# Nanobody design against a Bro-N domain-containing protein

The target is a Bro-N domain-containing protein from Bacteroidales.

Target sequence: MFQTFLINGKNKRYAMIKIGNFEIEYDRNAPERVAVKIETDKNGEVWLSKCDIARAYDVFVQSVNAGLKSLAKTGDFDEYTDVRVEHFIYNGKNCSTDLYGLKTIVALGFRMKGLKCEAFRKWAARRLAESFEAKKNTVILCMTGEKRKGLN

Starting nanobody, numbered sequentially: QVQLQESGGGLVQAGGSLRLSCAASGTTLSNYYNGWYRQAPGKEREFVATIYGRDRTYYADSVKGRFTISRDNAKNTVYLQMNSLKPEDTAVYYCAVIKRNIYDNSPPKVYWGQGTQVTVSS

Predicted complex (target, then binder):
Amino acid sequence: MFQTFLINGKNKRYAMIKIGNFEIEYDRNAPERVAVKIETDKNGEVWLSKCDIARAYDVFVQSVNAGLKSLAKTGDFDEYTDVRVEHFIYNGKNCSTDLYGLKTIVALGFRMKGLKCEAFRKWAARRLAESFEAKKNTVILCMTGEKRKGLN
Amino acid sequence: QVQLQESGGGLVQAGGSLRLSCAASGTTLSNYYNGWYRQAPGKEREFVATIYGRDRTYYADSVKGRFTISRDNAKNTVYLQMNSLKPEDTAVYYCAVIKRNIYDNSPPKVYWGQGTQVTVSS
């Protein structure tokens, strides 16, 4: 596991190399009660390392690598637009780590195998269906030619 | 095979400006992370700026607001505009192309230019 932050107890100086958080609460004895917690920063964004994604889905990092490759193959992930490189100082050296945004984190849940991945997909499908039921009308999507960077 | 040629270095007075260029052959810069690094005498090579993707740039804290990295894909050239230069900016500046494979855990492969000297006098 990569160490992406320094922890020395109660000191707020330590760094955590992530933005927001993504957690799947899963009980093997009650998988239907899965809950997904998405915590965004002030800009509505989530950016996690591969290690944090692997931990969130309870998979090996090699599974995340394969999922990213699968997404890239289908045009659903582009390394040069969908990765944020975060620079920091660790033990006096200049370091960097790659962070992956919420869109990619969610998409990976649909490409990887595992119990948490399966639970996440069922949860996502339920939540999406419920959102349309709650609206009780046809959603008219206003599609523009403009793309606004930084909305998430 | 990959060749990087830096130019635009020289002697400048504090507060002045320089524009560094890095022309590449044997690779297409827009497909990779491109960067500028610098090395002062007696110090390790340090990160200055990087550009990747369409519009993503990052800068070392010491140069933020003063230096700007840009790329001209038609000329296969990356630039570093250096404004408000300080004596502390004196170093050999190196262009880098960083080839990464994010689909496994292999280390990145970095191609370096030969460097161009920047000297800022007080």
């Amino acid at each position: 596991m990569f160490q992406t932050f320094l922890i020395n107890g109660k000191n707020k100086r330590y760094a955590m190399i992530k933005i927001g958080n993504f957690e799947i609460e899963y009980d093997r004895n009650a998988p239907e009660r899965v809950a997904v917690k998405i915590e965004t920063d002030k800009n509505g964004e989530v950016w996690l390392s591969k290690c944090d994604i692997a931990r969130a889905y309870d998979v090996f990092v090699q599974s995340v690598n394969a999922g990213l490759k699968s997404l890239a193959k289908t045009g659903d992930f582009d390394e040069y637009t969908d990765v944020r490189v975060e620079h920091f100082i660790y033990n006096g050296k200049n370091c960097s780590t790659d962070l992956y945004g919420l869109k990619t984190i969610v998409a990976l849940g649909f490409r990887m195998k595992g119990l948490k991945c399966e639970a996440f997909r069922k949860w996502a499908a339920r939540r999406l269906a419920e959102s349309f039921e709650a609206k009780k009308n046809t959603v008219i999507l206003c599609m523009t030619g403009e793309k606004r960077k930084g909305l998430n | 095979q990959v060749q990087l040629q830096e130019s635009g270095g020289g002697l400048v007075q504090a507060g002045g400006s320089l524009r560094l260029s890095c022309a590449a052959s044997g690779t297409t810069l827009s497909n990779y992370y491109n960067g500028w690094y610098r090395q002062a005498p007696g110090k390790e090579r340090e990160f200055v700026a990087t550009i990747y993707g369409r519009d993503r740039t990052y800068y070392a804290d010491s140069v933020k607001g003063r230096f700007t990295i840009s790329r001209d894909n038609a000329k296969n050239t990356v630039y570093l505009q250096m404004n408000s230069l300080k004596p502390e900016d004196t170093a050999v500046y190196y262009c880098a192309v960083i080839k990464r494979n994010i689909y496994d855990n292999s280390p990145p492969k970095v191609y370096w230019g030969q460097g161009t000297q920047v000297t800022v006098s007080s």

Every structure here is predicted, and every binding outcome is computed from those structures rather than measured.

## CDR3 and its neighbouring loops

Step 1, D55G+I102L, leaves predicted binding about the same. In CDR3, Leu102 keeps isoleucine's backbone hydrogen bond to target Lys50 and its contact with Glu79, but trades Phe77 for Asp98. Binder Tyr33 loses touch with target Tyr80, while CDR2 position 55 has no lasting contact either way. The starting sequence remains the working design.

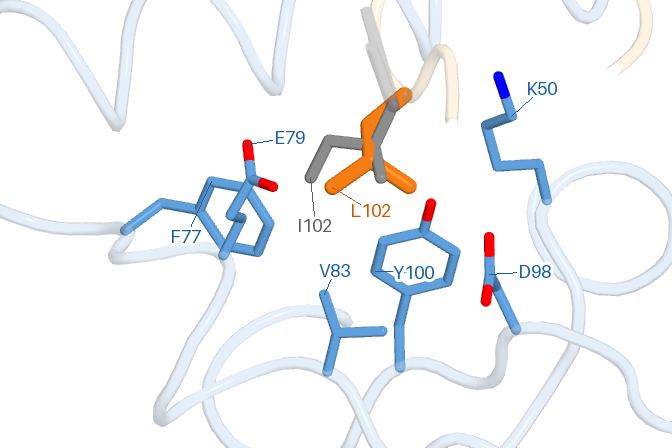
I102L, with the old side chain gray, the new one orange, and target residues including Lys50, Phe77, Glu79 and Asp98 blue. Only one of the repeated predictions is pictured each time, with dashes for its possible hydrogen bonds; the text follows the consensus of the predictions, so the two can differ.

Step 2, Y52W+Y103A, is predicted to diminish binding greatly. Tyr52 in CDR2 lies against target Val85 and hydrogen-bonds to its backbone, while Tyr103 in CDR3 nestles among target Leu68, Lys69, Ala72 and Phe77. The variant cannot be placed reliably, so explanations are inferences: alanine may leave that largely nonpolar patch uncovered, and tryptophan may crowd the target strand.

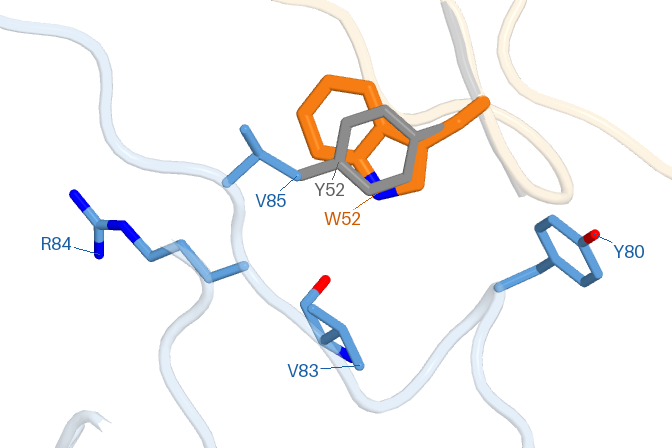
Y52W, overlaid on the working design's pose, beside target Tyr80, Val83, Arg84 and Val85.

With Y32H+Y103L in step 3, computed binding goes down. Tyr32 in CDR1 only grazes target Tyr80, so the loss of the well-embedded Tyr103 ring is the likelier cause. The variant's position is uncertain, however, and either mutation could contribute.

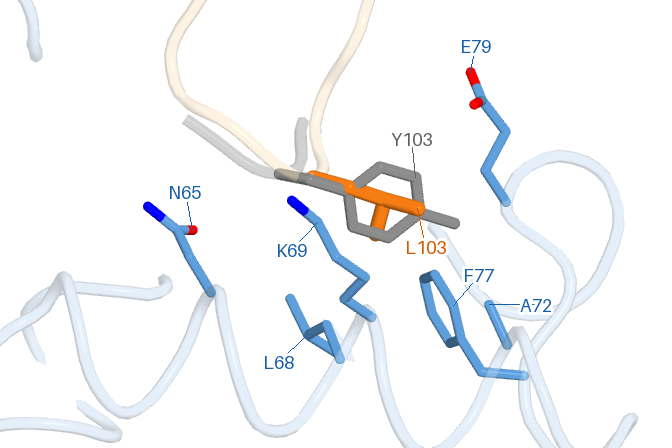
Y103L among target Leu68, Lys69, Ala72 and Phe77.

Step 4 introduces R100N+I102G, and the modelled interface deteriorates sharply. Arg100 in CDR3 forms a salt bridge with target Asp98, which short, neutral asparagine cannot reproduce. Glycine removes the side chain that meets target Phe77 and Glu79, and may loosen the loop. No dependable pose emerges to distinguish these effects.

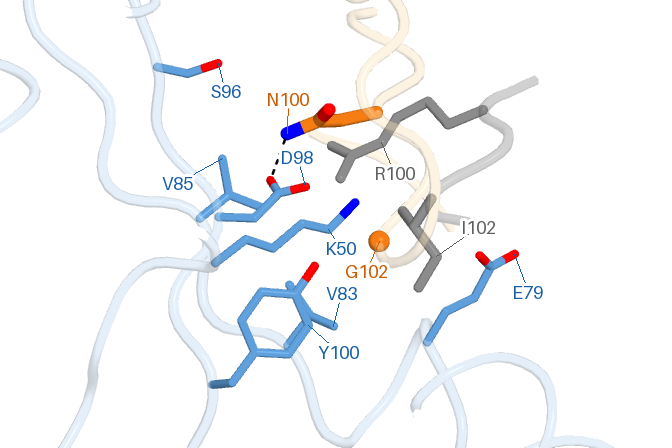
R100N+I102G near target Lys50, Glu79, Ser96 and Asp98.

In step 5, Y103W+N105I makes predicted binding much weaker. Binder Asn105 lightly brushes target Lys50, Val61, Gln62 and Asn65, a mostly polar surface that may suit isoleucine poorly. Tryptophan may also be too bulky for the Tyr103 site, though the complex is too uncertain to show this.

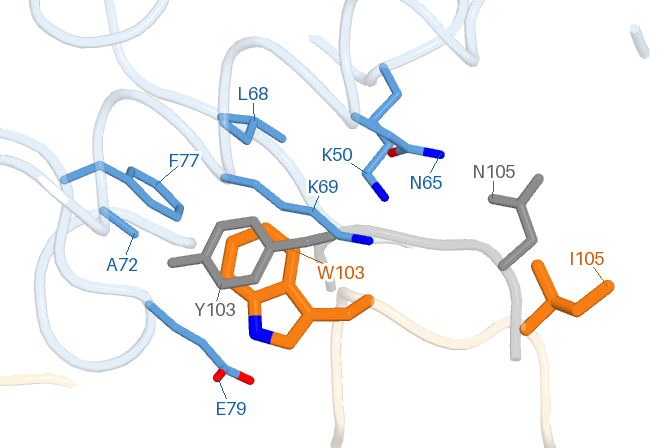
Y103W+N105I beside target Lys50, Asn65, Leu68 and Phe77.

Predicted affinity decreases steeply with I102L+Y103L in step 6. The variant finds no convincing placement. Because Leu102 is tolerated in step 1, suspicion falls on Leu103 or on the pairing: a branched side chain may not cover target Leu68 and Phe77 as a flat ring does.

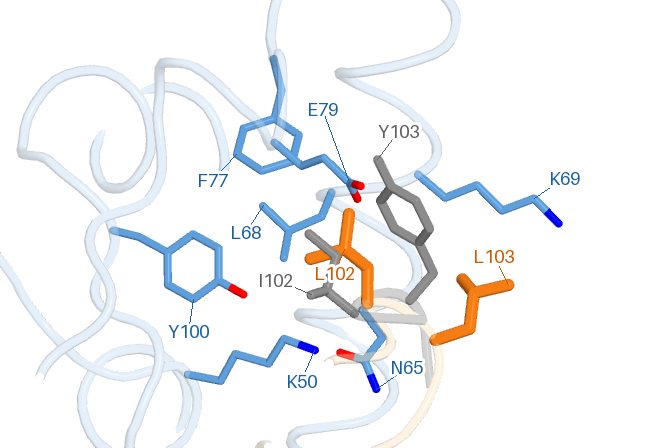
I102L+Y103L near target Lys50, Leu68, Phe77 and Glu79.

Step 7, Y33F+I102F+Y103W, is predicted to diminish binding. Tyr33 in CDR1, which rests against target Tyr80 and Val85, loses its hydroxyl, while two adjacent CDR3 side chains grow. Crowding is plausible, but the new contacts are unresolved and no single mutation can be blamed.

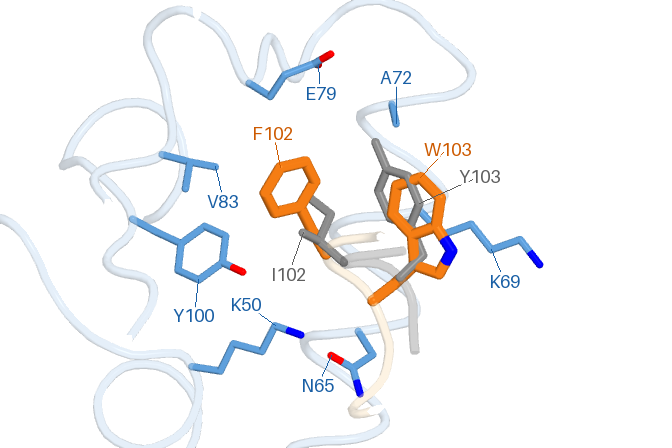
I102F+Y103W near target Lys50, Lys69, Ala72 and Glu79.

After D55G+N105D in step 8, computed binding is essentially unchanged. Asp105 turns a glancing contact into a hydrogen bond with target Asn65, and position 55 stays unengaged. Binder Arg54 gains a salt bridge to target Asp78 and contact with Thr81, and binder Tyr103 hydrogen-bonds to target Glu79. Binder Tyr33 leaves target Tyr80. The added polar contacts bring no evident advantage, and neither mutation is kept.

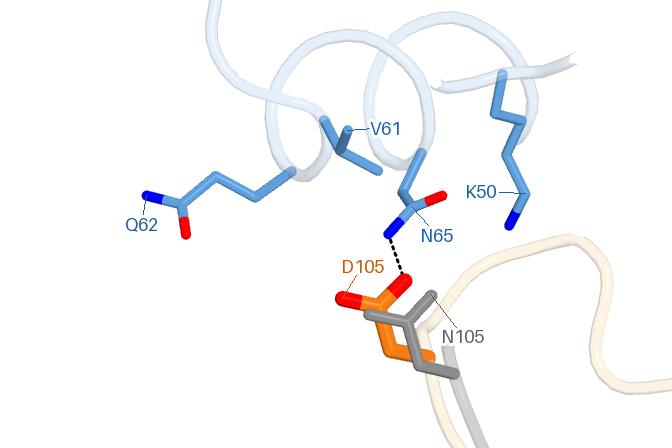
N105D beside target Lys50, Val61, Gln62 and Asn65.

Step 9 makes G53Y+D55A+Y103F, and predicted affinity holds roughly steady. Phe103 retains tyrosine's contacts with target Leu68, Lys69, Ala72 and Phe77, suggesting that the ring matters more than the hydroxyl. In CDR2, Tyr53 leans on target Tyr80, which glycine only skims, and Ala55 finds no steady partner. Nearby, binder Tyr33 leaves Tyr80 and hydrogen-bonds to target Asp98, while binder Tyr52 bonds to target His87. These mutations are also set aside.

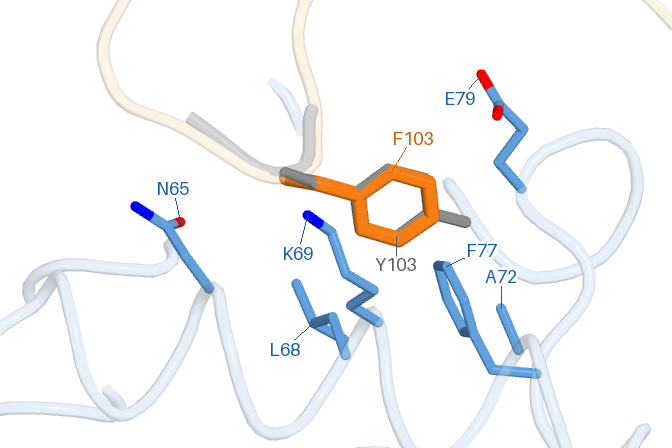
Y103F among target Leu68, Lys69, Ala72 and Phe77.

With Y32I+G53R+Y103G in step 10, the modelled interface deteriorates severely. Binder positions 32 and 53 start with only marginal contact to target Tyr80, whereas glycine at 103 deletes an extensively engaged ring. That deletion is a plausible cause, although no reliable pose rules out trouble from the other two.

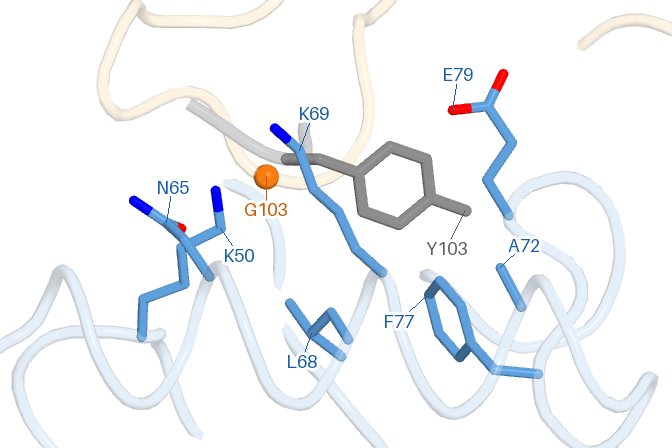
Y103G beside target Leu68, Lys69, Ala72 and Phe77.

Predicted binding is far weaker with I102T+Y103D in step 11. Both binder positions originally touch target Phe77, and both become smaller and more polar. The new arrangement is uncertain, but aspartate would probably be costly to bury in this patch, especially near target Glu79.

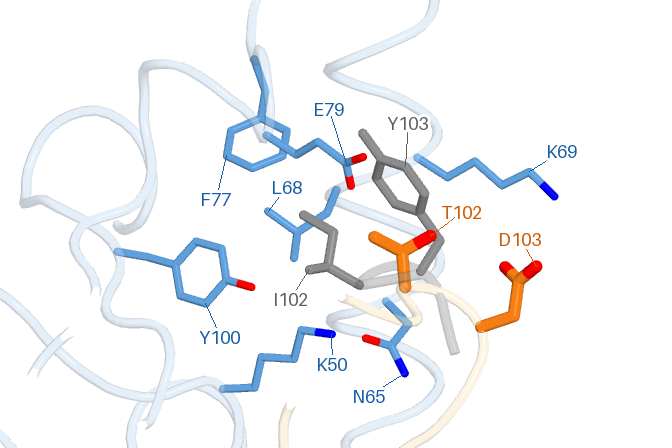
I102T+Y103D near target Lys50, Leu68, Phe77 and Glu79.

## CDR2 and the target strand at Val85 and His87

Step 12 applies Y58G+K99R to the still unchanged starting sequence, and predicted affinity increases greatly. Tyr58 in CDR2 contacts target Val85 and His87 and hydrogen-bonds to the Val85 backbone. Gly58 does none of this, and CDR3 position 99 has no persistent target contact as either lysine or arginine.

Elsewhere, binder Tyr37 now meets target Phe2, binder Thr50 meets target His87, and binder Arg54 forms a salt bridge with target Asp78. Binder Asn31 and Tyr33 lose interactions with target Tyr80. Removing the large side chain may let the nanobody settle differently, or Arg99 may shape CDR3 indirectly. Both mutations enter the working design.

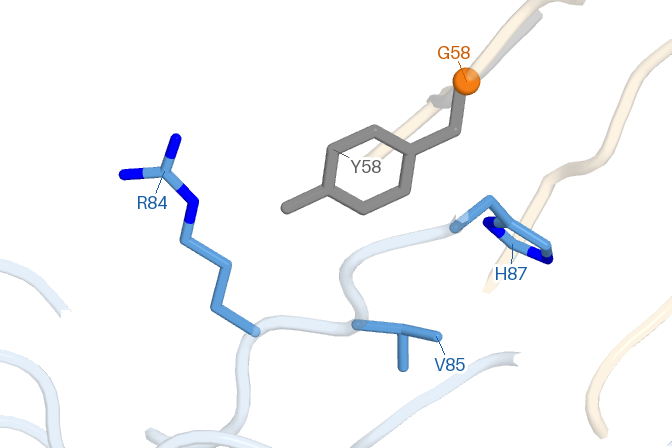
Y58G beside target Arg84, Val85 and His87.

## The loops around target Tyr80 and Lys50

Step 13, Y33E+I102F+D104V, is predicted to boost binding. In the working design, Tyr33 now touches target Val85 and His87 and hydrogen-bonds to the latter. Glu33 keeps a bond to His87 and lies against target Tyr80. Phe102 preserves the backbone bond to target Lys50 and the Glu79 contact, giving up Phe77 to reach Tyr80, Val83 and Asp98. Val104 adds a backbone hydrogen bond to Lys50, which Asp104 only brushes.

Binder Tyr52 also gains target Tyr80, and binder Arg100 gains target Val85 and a hydrogen bond to Ser96, while binder Arg54 loses its bonds to target Asp78 and Tyr80. A closer fit of CDR3 may explain the gain, but the credit belongs to the set, and all three mutations are carried forward.

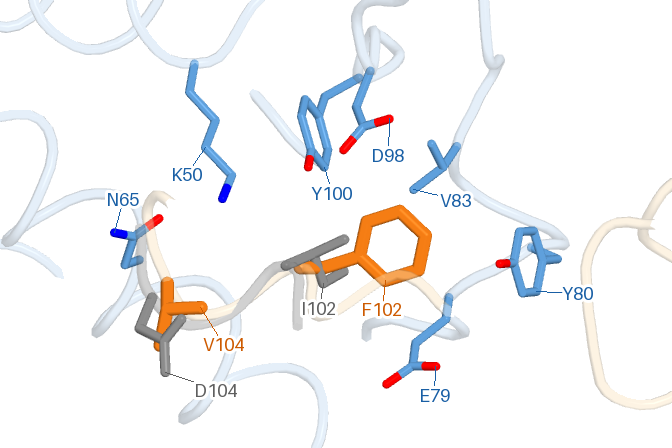
I102F+D104V near target Lys50, Glu79, Tyr80, Val83 and Asp98.

In step 14, N31S+Y52R+R100F sends computed binding down sharply. Binder Asn31 scarcely reaches the target, but Tyr52 covers target Tyr80, Arg84 and Val85, and binder Arg100 bonds to target Ser96 and Asp98. Phenylalanine cannot make those polar bonds, and Arg52 might be repelled by target Arg84. Without a trustworthy pose, both explanations remain tentative, and the working design stands.

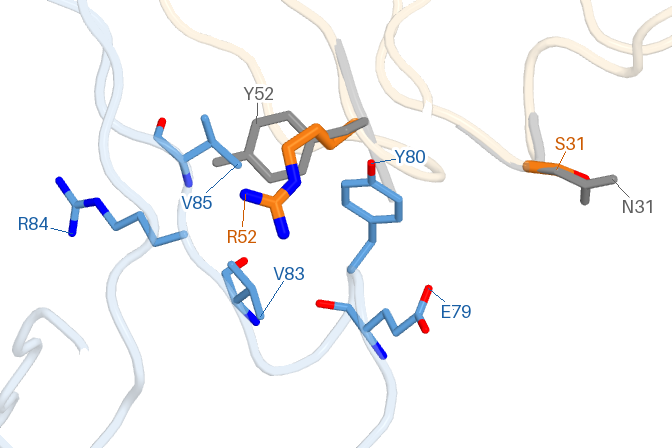
N31S+Y52R, overlaid on the working design's pose, near target Tyr80, Arg84 and Val85.

Step 15, F102V+V104T+N105D, leaves predicted binding much as it is. Val102 and Thr104 both keep their backbone bonds to target Lys50, although valine exchanges phenylalanine's broad contacts for target Phe77. Asp105 retains asparagine's hydrogen bond to target Asn65 and adds one to Gln62. Binder Glu33 and Tyr52 lose contact with target Tyr80. Gains and losses may offset each other, and the mutations are not adopted.

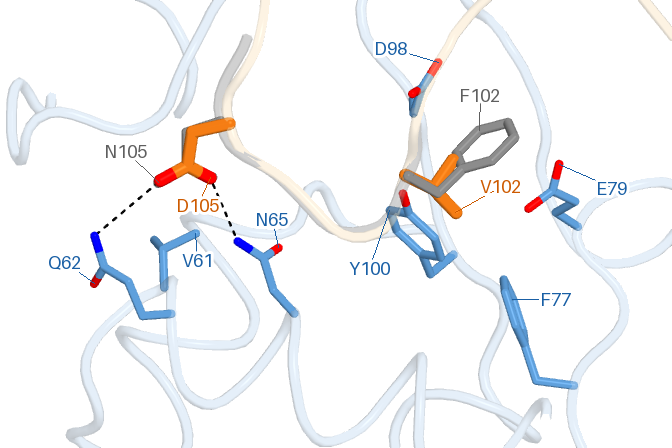
F102V+N105D near target Gln62, Asn65, Phe77 and Glu79.

## The interface as a whole

The best design is that of step 13, carrying Y33E+Y58G+K99R+I102F+D104V. Its interface is modelled with confidence, and its predicted binding is much stronger than that of the starting nanobody.

Final sequence: QVQLQESGGGLVQAGGSLRLSCAASGTTLSNYENGWYRQAPGKEREFVATIYGRDRTGYADSVKGRFTISRDNAKNTVYLQMNSLKPEDTAVYYCAVIRRNFYVNSPPKVYWGQGTQVTVSS

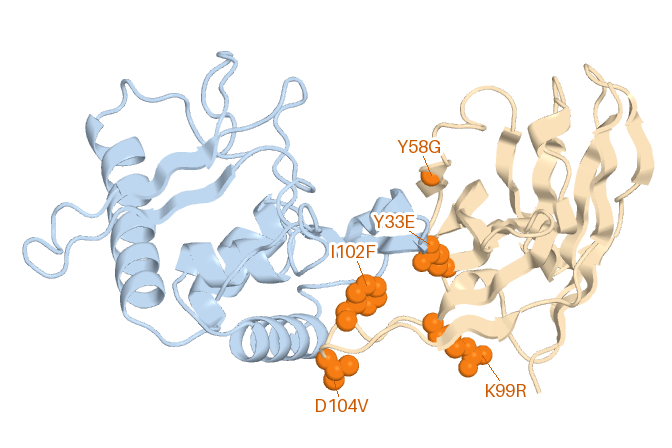
The final complex, with the target pale blue, the binder pale orange, and side chains that differ from the start as orange spheres.

The predictions favor a single aromatic ring, tyrosine or phenylalanine, at binder position 103, facing target Leu68, Lys69, Ala72 and Phe77. They also favor keeping binder Arg100 opposite target Asp98 and Ser96, and binder Tyr52 along the target strand at Val85. Positions 102 and 104 hold target Lys50 through their backbones and allow more variety: isoleucine, leucine, phenylalanine or valine can serve at 102, depending on the neighbours.

Around target His87, the favored arrangement uses binder Glu33, Phe47 and Thr50, with Gly58 and Arg99 adopted as a pair. Binder Arg45 and Phe47 add framework backbone bonds to target Asn94, and asparagine or aspartate at 105 suits target Asn65.

The changes to avoid are small, aliphatic, acidic or oversized residues at 103, glycine or threonine at 102, and replacement of Tyr52 or Arg100. Each of these warnings rests on predictions for variants carrying more than one mutation.